The target is subunit B of an RnfABCDGE-type electron transport complex from a Gammaproteobacteria bacterium, possibly a single domain of it: MQPSVARIDEALCVGCARCLPACPVDAIIGSRNFTHTIIHDECVGCGLCLPPCPVDCIAIEPRFPGAPADDEDEGMRRDKLRGLGKTAQRRFRARKVRLAAMGDSAEARVSGAPPATASTPTDDEIEDLIRSLS

The starting binder is an antibody Fv, numbered sequentially along each chain: VH: QVQLQESGPGLVEPSGTLSLTCAVSGGSISPYYSWTWVRQTPGTGLEWIGEINIKGIAFYNPSLKSRVTISVDKSKNQFSLKLSSVIAADTAAYYCARAGGDYGYLDYWGQGTLVTVSS VL: DIQMTQSPSSLSASVGDRVSITCRASQNIYYLLNWYQQKPGKAPKLLINAATTLQSGVPSRVSGSGSGTDFTLTISSLQSEDFATYYCQQYYYPPDTFGQGTKVEIK

Backbone model:
């Protein structure tokens, strides 16, 4: 399966911000009532942001156009995915630390909670997805 | 401190239109929040009706979508609910609320107003 | 629509008791679940967002846990002000839906 990336159709985005807490690697930027965007090079293509969107403005797309042109292009694509995986792993773990710190304080700013259990991608399943990008 | 207060007729005839206004005080309707209607029927609990943003874009519970309109009036610092073609099952306590932060939780609520649809 | 099922529908407890209320979603909602408290004649009050994050002013004896489909609200040492009805609410997939409520009564 070709690697995937999510993209927000910014013309259709209504700024509800419902997609933000669903991203396990914090690859979506925006604020309520403002247009949101997905940072292409930080998104791991998990698709967790699609169900929350009330206007269905988020699509999953191939990360690279077409098949590799040659062995050199295939190698370059693999290197880019390896780099994405390292960055995504760092962000995923940093997010877990941030969320845990927020849970320790009643005065903490509102933040998203830790990732899901068995019927949602677990932390291990999300980490496995990130590793598969390399 | 932000406060919300519902107002409107407490009795509506069947097939009529339920019409409520939520007045916001202690702050303005601002671009960082959404504004929500929720109702509570005896015995069935809480039901999300819909929400509207400051740009006037609303989305609704599909179960009510054909009969519901939410609107915002920034100049009066108010938002409103209209529910048409009401039936006895629409008898409920109606609450307005603010959807706070970036995560869709309802952090400030009005006191609620009971609306009865006479049979 | 995602259905939210709470257990139990009601419970009786004494001051000082530890109580737990469960909420089950009909499908995966990740961690996008809120808990509210409602006293008679009053509007609901937000206690917990995002499954585990306590709102400002909520006492530390209240906690939330879980993810995916199974969530728990726990009050570690019940106080007189905790006798109320508690609701969970998902906000992962519109329309937002609430559990049917759990009434916590004095024994």
């Amino acid at each position: 399966m070709q690697p995937s990336v999510a993209r927000i159709d910014e013309a259709l985005c209504v700024g509800c911000a419902r997609c933000l807490p669903a991203c396990p690697v914090d690859a979506i930027i925006g604020s309520r009532n403002f247009t949101h965007t997905i940072i292409h090079d930080e998104c791991v293509g998990c698709g967790l942001c699609l169900p929350p969107c009330p206007v269905d403005c988020i699509a999953i797309e191939p990360r690279f156009p077409g098949a590799p042109a040659d062995d050199e292009d295939e190698g370059m694509r693999r290197d880019k995915l390896r780099g994405l995986g390292k960055t995504a792993q760092r962000r995923f773990r940093a997010r877990k630390v941030r969320l845990a710190a927020m849970g320790d304080s009643a005065e903490a700013r509102v933040s998203g909670a830790p990732p899901a259990t068995a019927s949602t991608p677990t932390d291990d399943e999300i980490e496995d997805l990130i590793r598969s990008l390399s | 401190q932000v406060q919300l207060q519902e107002s409107g007729p407490g009795l509506v005839e069947p097939s009529g239109t339920l019409s409520l206004t939520c007045a916001v005080s202690g702050g303005s309707i601002s671009p960082y929040y959404s504004w929500t209607w929720v109702r509570q029927t005896p015995g069935t609990g809480l039901e999300w009706i819909g929400e509207i943003n400051i740009k006037g874009i609303a989305f609704y519970n599909p179960s009510l979508k054909s009969r519901v309109t939410i609107s915002v009036d920034k100049s009066k610092n108010q938002f409103s609910l209209k529910l048409s073609s009401v039936i006895a099952a629409d008898t409920a306590a109606y609450y307005c609320a603010r959807a706070g932060g970036d995560y869709g939780y309802l952090d400030y609520w009005g006191q609620g107003t009971l609306v009865t649809v006479s049979s | 629509d995602i259905q939210m099922t709470q257990s139990p529908s009601s419970l009786s407890a004494s001051v000082g008791d530890r109580v737990s209320i469960t909420c089950r979603a009909s499908q995966n909602i990740y961690y996008l679940l809120n808990w509210y408290q409602q006293k008679p004649g009053k509007a609901p009050k937000l206690l917990i967002n995002a499954a585990t994050t306590l709102q400002s002013g909520v006492p530390s004896r209240v906690s939330g846990s879980g993810s995916g489909t199974d969530f728990t609200l726990t009050i570690s040492s019940l106080q007189s002000e905790d006798f109320a009805t508690y609701y969970c609410q998902q906000y992962y997939y519109p329309p937002d839906t609430f559990g049917q409520g759990t009434k916590v009564e004095i024994k």

The site combines target loops around Val14–Arg18, Arg32–Asn33 and Leu48–Pro54 with helical stretches including Leu20–Ala22 and Arg95–Gly103. All structures and binding outcomes here are computed predictions, with no affinity measurements behind them. Each step is compared with the parent sequence, the best design so far. Initially this is the starting Fv, which the model cannot place reliably on the target.

## Step 1: heavy-chain 54 and light-chain 31

Heavy-chain Ile54→Lys + light-chain Tyr31→Phe gives a predicted loss. One substitution adds a charge to CDR-H2 and the other removes a hydroxyl from CDR-L1. Neither parent nor variant docks convincingly, so contacts cannot show which is responsible.

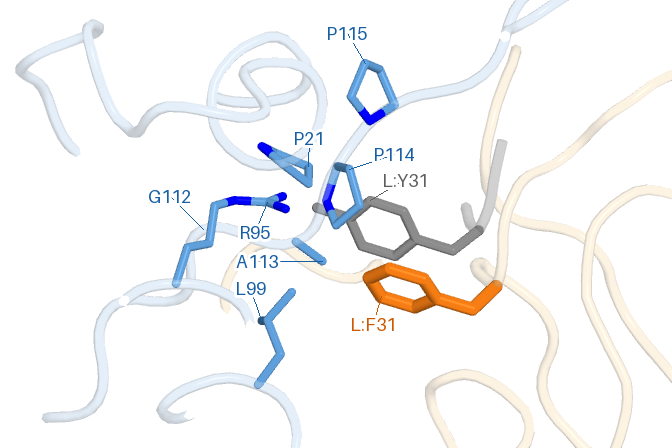
Light-chain Tyr31→Phe near target Pro21, Arg95 and Leu99, with the old side chain gray, the new one orange and target residues blue. Here and below, any dashes link polar atoms that lie close in one sampled model; some don't hold up in repeat predictions, and the text doesn't count them.

## Step 2: heavy-chain 34

With heavy-chain Ser34→Asp, the predicted effect is negative. CDR-H1 acquires a carboxylate, but the binding orientation stays uncertain and offers no explanation.

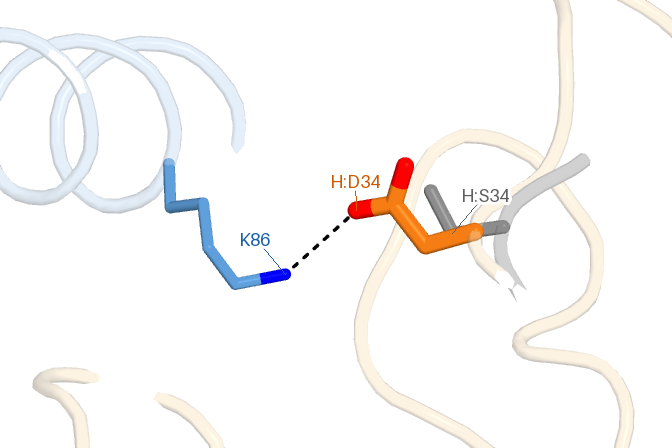
Heavy-chain Ser34→Asp and target Lys86, with the old binder superimposed on the new pose.

## Step 3: light-chain 92

Light-chain Tyr92→Phe brings a predicted loss. This CDR-L3 residue keeps its ring and loses its hydroxyl, although without a dependable pose no particular hydrogen bond can be blamed.

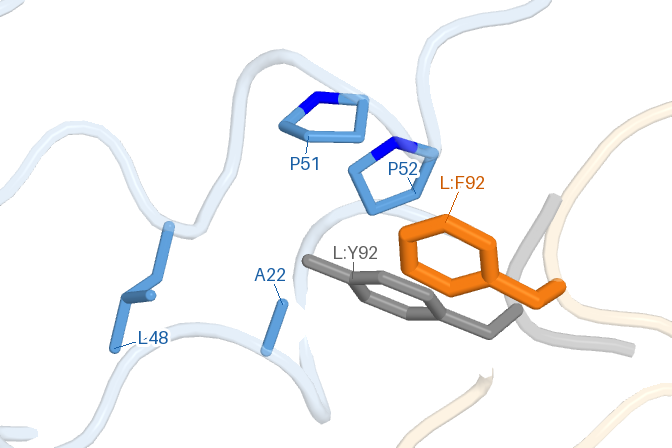
Light-chain Tyr92→Phe with target Ala22, Leu48, Pro51 and Pro52.

## Step 4: light-chain 52 and 92

Light-chain Thr52→Ser + Tyr92→Ala leaves predicted binding essentially unchanged. The variant can be placed, but Ser52 in CDR-L2 only grazes target Met102, Ser105 and Ala106, and Ala92 only brushes target Arg18 and Pro52. The starting Fv remains the parent sequence.

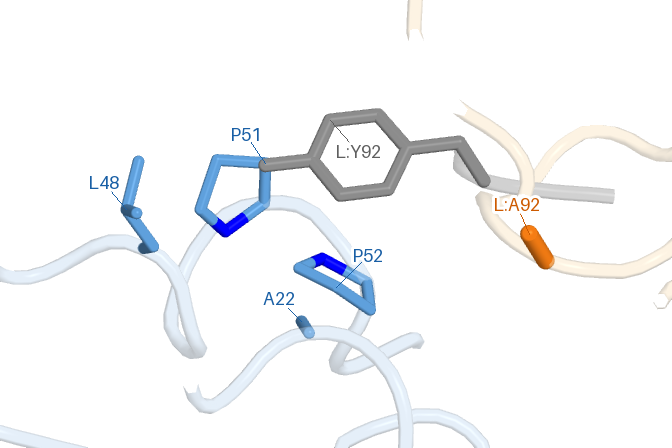
Light-chain Tyr92→Ala with target Ala22, Leu48, Pro51 and Pro52.

## Step 5: heavy-chain 104

Heavy-chain Gly104→Gln produces a large predicted gain. The complex now has a defined pose, in which this CDR-H3 glutamine hydrogen-bonds to the backbone of target Cys16 and lies against target Arg18. A long, neutral side chain ending in an amide plausibly supplies an anchor that glycine cannot. The substitution is carried forward.

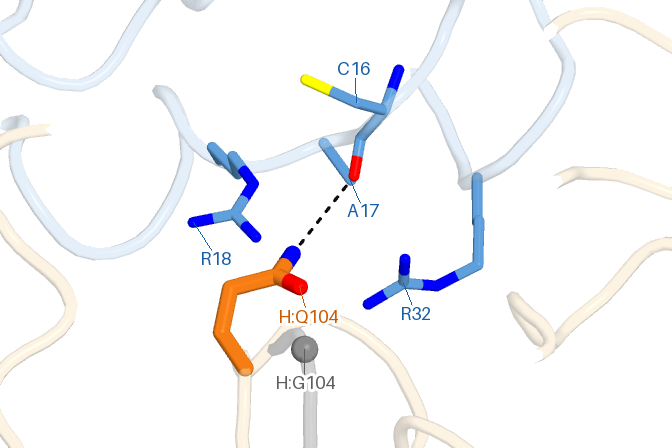
Heavy-chain Gly104→Gln with target Cys16, Ala17, Arg18 and Arg32.

## Step 6: heavy-chain 53

The modelled interface deteriorates sharply with heavy-chain Asn53→Gln. In the parent, this CDR-H2 asparagine hydrogen-bonds to the target's Val14 backbone and to its Asn33, against which it also rests. With glutamine the pose becomes unreliable, suggesting that one extra methylene carries the amide out of register.

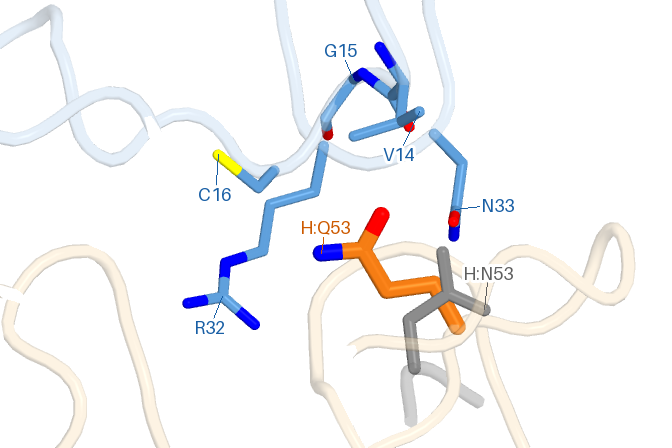
Heavy-chain Asn53→Gln with target Val14, Cys16, Arg32 and Asn33.

## Step 7: light-chain 94

For light-chain Pro94→Thr, the predicted effect is strongly positive. The CDR-L3 proline sits against target Pro52, whereas threonine makes only glancing contact with target Arg18, Pro51, Pro52 and Pro54. These contacts do not explain the gain; releasing proline's backbone constraint may let the loop settle better. Thr94 joins the parent sequence.

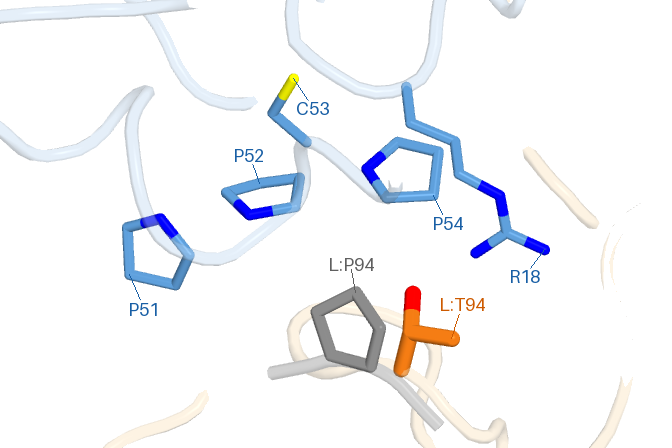
Light-chain Pro94→Thr with target Arg18 and Pro51–Pro54.

## Step 8: light-chain 93

Light-chain Tyr93→Glu causes a large predicted loss. Both side chains contact target Pro51, but the pose shifts: light-chain Thr53 leaves target Met102, while light-chain Tyr30 meets target Thr120. An aromatic face probably suits the nonpolar proline ring better than a carboxylate, which is costly to remove from water.

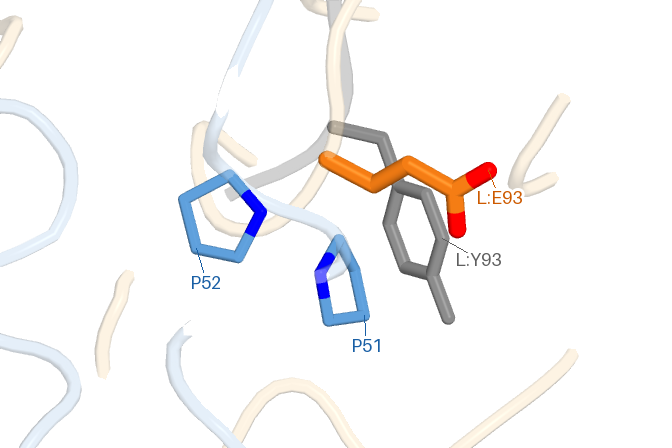
Light-chain Tyr93→Glu with target Pro51 and Pro52.

## Step 9: light-chain 31

With light-chain Tyr31→Leu, the modelled interface deteriorates. Tyrosine hydrogen-bonds to the target's Pro21 backbone and to Arg95, and packs against target Arg95 and Leu99. Leucine retains only a faint contact with Leu99. The position appears to need both the ring's reach and its hydroxyl, consistent with the paired result in step 1.

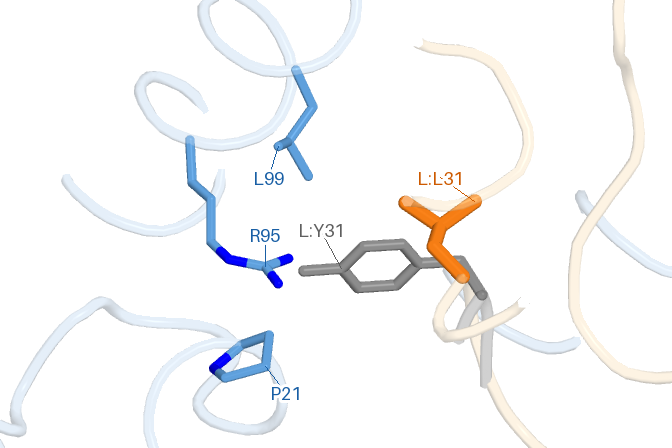
Light-chain Tyr31→Leu with target Pro21, Arg95 and Leu99.

## Step 10: heavy-chain 102 and light-chain 92

A large predicted loss follows heavy-chain Asp102→His + light-chain Tyr92→Ser, and the pose is no longer trustworthy. In the parent, Asp102 in CDR-H3 merely skirts target Ala17, Leu20, Pro21 and Arg32. Tyr92 lies among target Ala22, Leu48, Pro51 and Pro52 and hydrogen-bonds to the Leu48 backbone. Losing that ring is a plausible cause, but the substitutions are not separated, and alanine here was tolerated in step 4, in a parent with no settled pose.

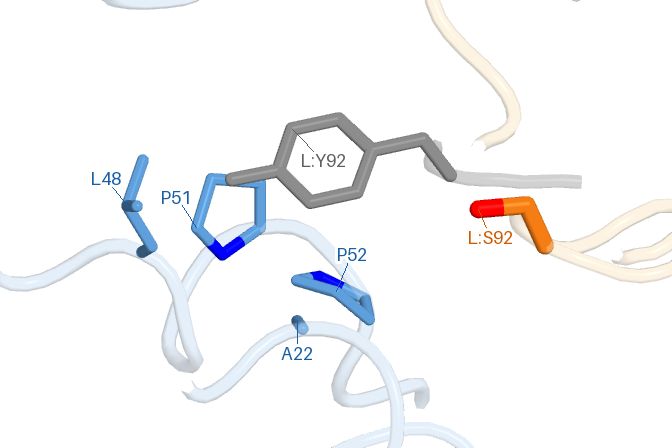
Light-chain Tyr92→Ser with target Ala22, Leu48, Pro51 and Pro52.

## Step 11: light-chain 52

On its own, light-chain Thr52→Ser has a negative predicted effect. Threonine lightly touches target Leu99 and Gly103, and serine does the same with Met102 and Gly103. The missing methyl may matter against this helix, though such marginal contacts explain little.

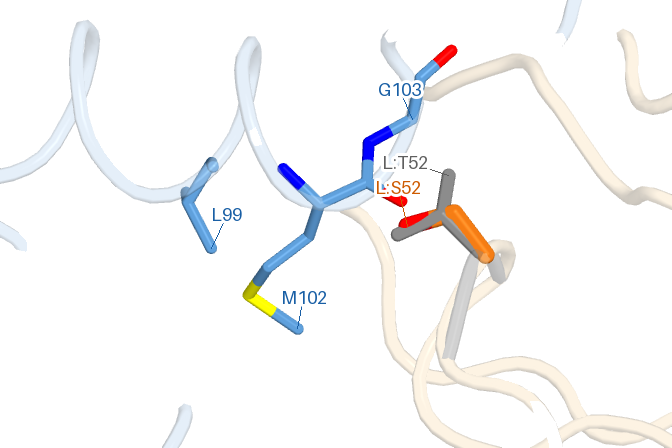
Light-chain Thr52→Ser with target Leu99, Met102 and Gly103, the old binder superimposed on the new pose.

## Step 12: heavy-chain 34

Heavy-chain Ser34→Val results in a large predicted loss. Serine hydrogen-bonds to target Arg32, while valine can only press against it. Heavy-chain Phe59 also moves from target Cys16 to Val55. Together with the aspartate result in step 2, this suggests a preference for a small, neutral hydrogen-bonding group.

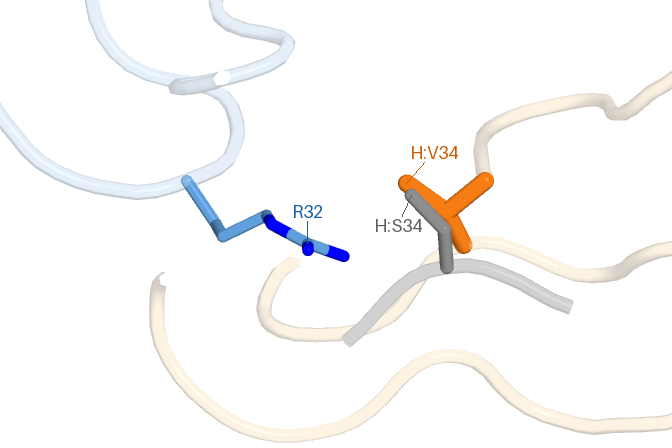
Heavy-chain Ser34→Val with target Arg32.

## Step 13: heavy-chain 99 and light-chain 94

The modelled interface improves with heavy-chain Ala99→Ile + light-chain Thr94→Phe. Alanine in CDR-H3 has no lasting target contact, but isoleucine reaches target Arg32. Phenylalanine turns threonine's glancing contacts into packing against target Arg18, Pro52 and Pro54, and its backbone hydrogen-bonds to that of target Pro51. Proline rings and arginine's aliphatic stem both offer surface for nonpolar side chains.

Elsewhere, heavy-chain Ser34 gains a hydrogen bond to target Asn33, heavy-chain Glu51 forms a salt bridge with target Arg32, and heavy-chain Gln104 regains its bond to the target's Cys16 backbone. Neither substitution can take sole credit, and both enter the parent sequence.

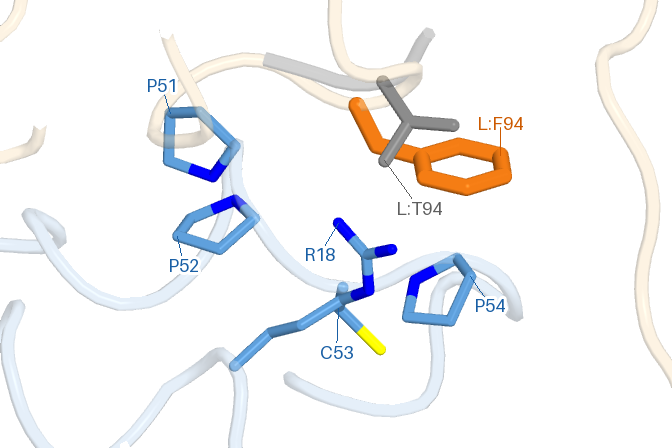
Light-chain Thr94→Phe with target Arg18 and Pro51–Pro54.

## Step 14: heavy-chain 31

Heavy-chain Pro31→Leu has a neutral predicted effect. This CDR-H1 position bonds to target Asn33 through its backbone, which may be why either side chain serves. Leucine adds packing with target Phe34, heavy-chain Asn53 gains a hydrogen bond to Asn33, and light-chain Tyr30 meets target Ala22, all without net benefit. Proline is retained.

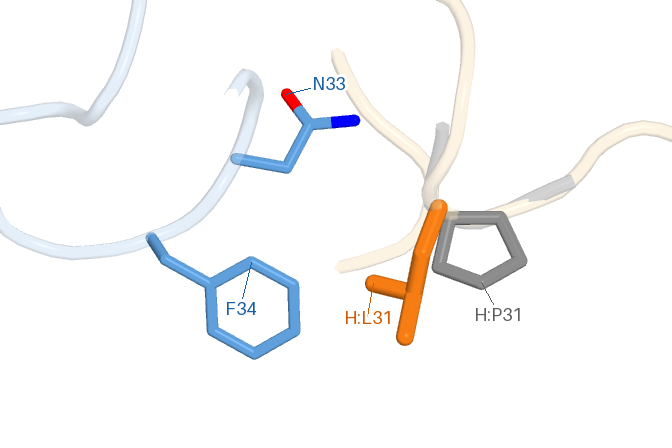
Heavy-chain Pro31→Leu with target Asn33 and Phe34.

## Step 15: light-chain 52

Predicted binding holds level with light-chain Thr52→Val. Both residues rest on target Gly103, and valine also reaches target Ala116. Given the predicted loss with serine in step 11, a branched shape seems to matter more than the hydroxyl. The parent sequence keeps threonine.

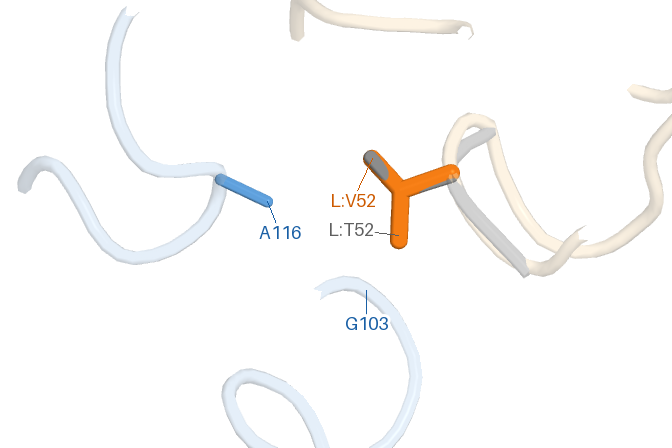
Light-chain Thr52→Val with target Gly103 and Ala116.

## Step 16: heavy-chain 101

Heavy-chain Gly101→Pro yields neither a predicted gain nor a loss. Glycine's backbone hydrogen bond to target Arg32 disappears, but neighbouring heavy-chain Gly100 forms one instead, perhaps compensating. Heavy-chain Ser34 loses its bond to Arg32, and heavy-chain Asp102 its packing with target Leu20. The substitution is not adopted.

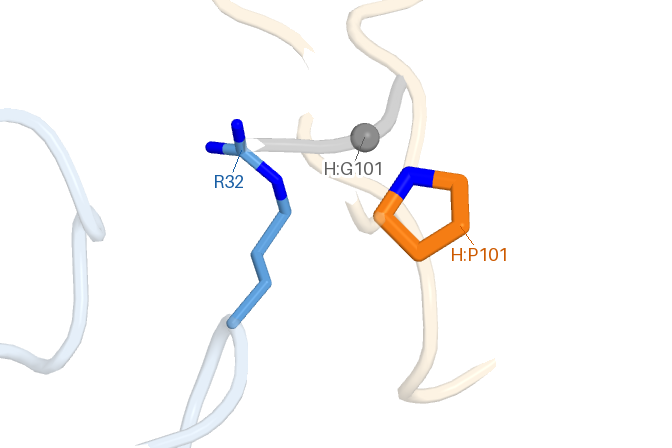
Heavy-chain Gly101→Pro with target Arg32.

## What the target favors

The best design is that of step 13, which carries heavy-chain Ala99→Ile and Gly104→Gln and light-chain Pro94→Phe: VH: QVQLQESGPGLVEPSGTLSLTCAVSGGSISPYYSWTWVRQTPGTGLEWIGEINIKGIAFYNPSLKSRVTISVDKSKNQFSLKLSSVIAADTAAYYCARIGGDYQYLDYWGQGTLVTVSS VL: DIQMTQSPSSLSASVGDRVSITCRASQNIYYLLNWYQQKPGKAPKLLINAATTLQSGVPSRVSGSGSGTDFTLTISSLQSEDFATYYCQQYYYFPDTFGQGTKVEIK

Its interface is modelled with confidence, and its predicted binding is far better than that of the starting Fv.

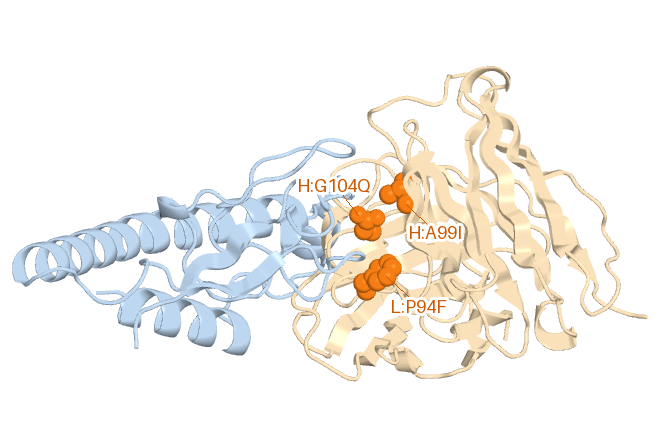
The whole final complex, with the target pale blue, the binder pale orange and side chains that differ from the start as orange spheres.

Around target Cys16, Arg18, Arg32 and Asn33, the predictions favor well-placed polar groups: heavy-chain glutamine at 104, serine at 34 and the short asparagine at 53. Heavy-chain Glu51 forms salt bridges with both arginines, and light-chain Asp96 with Arg18. Nonpolar support comes from heavy-chain Ile99 against Arg32, and from heavy-chain Ile57 and Phe59 against target Val14.

On the target's proline-rich surfaces, the predictions favor light-chain aromatics. Tyr92, Tyr93 and Phe94 cover the Leu48–Pro54 loop, while Tyr31 links target Pro21 to Arg95 and Leu99. Light-chain 52 suits a small branched residue, and heavy-chain 31 and 101 tolerate the replacements tried.

The predictions argue against lengthening heavy-chain 53, placing valine or aspartate at heavy-chain 34, and introducing glutamate at light-chain 93. They also favor moving away from proline at light-chain 94 and keeping the tyrosines at light-chain 31 and 92, whose rings and hydrogen bonds both engage the target.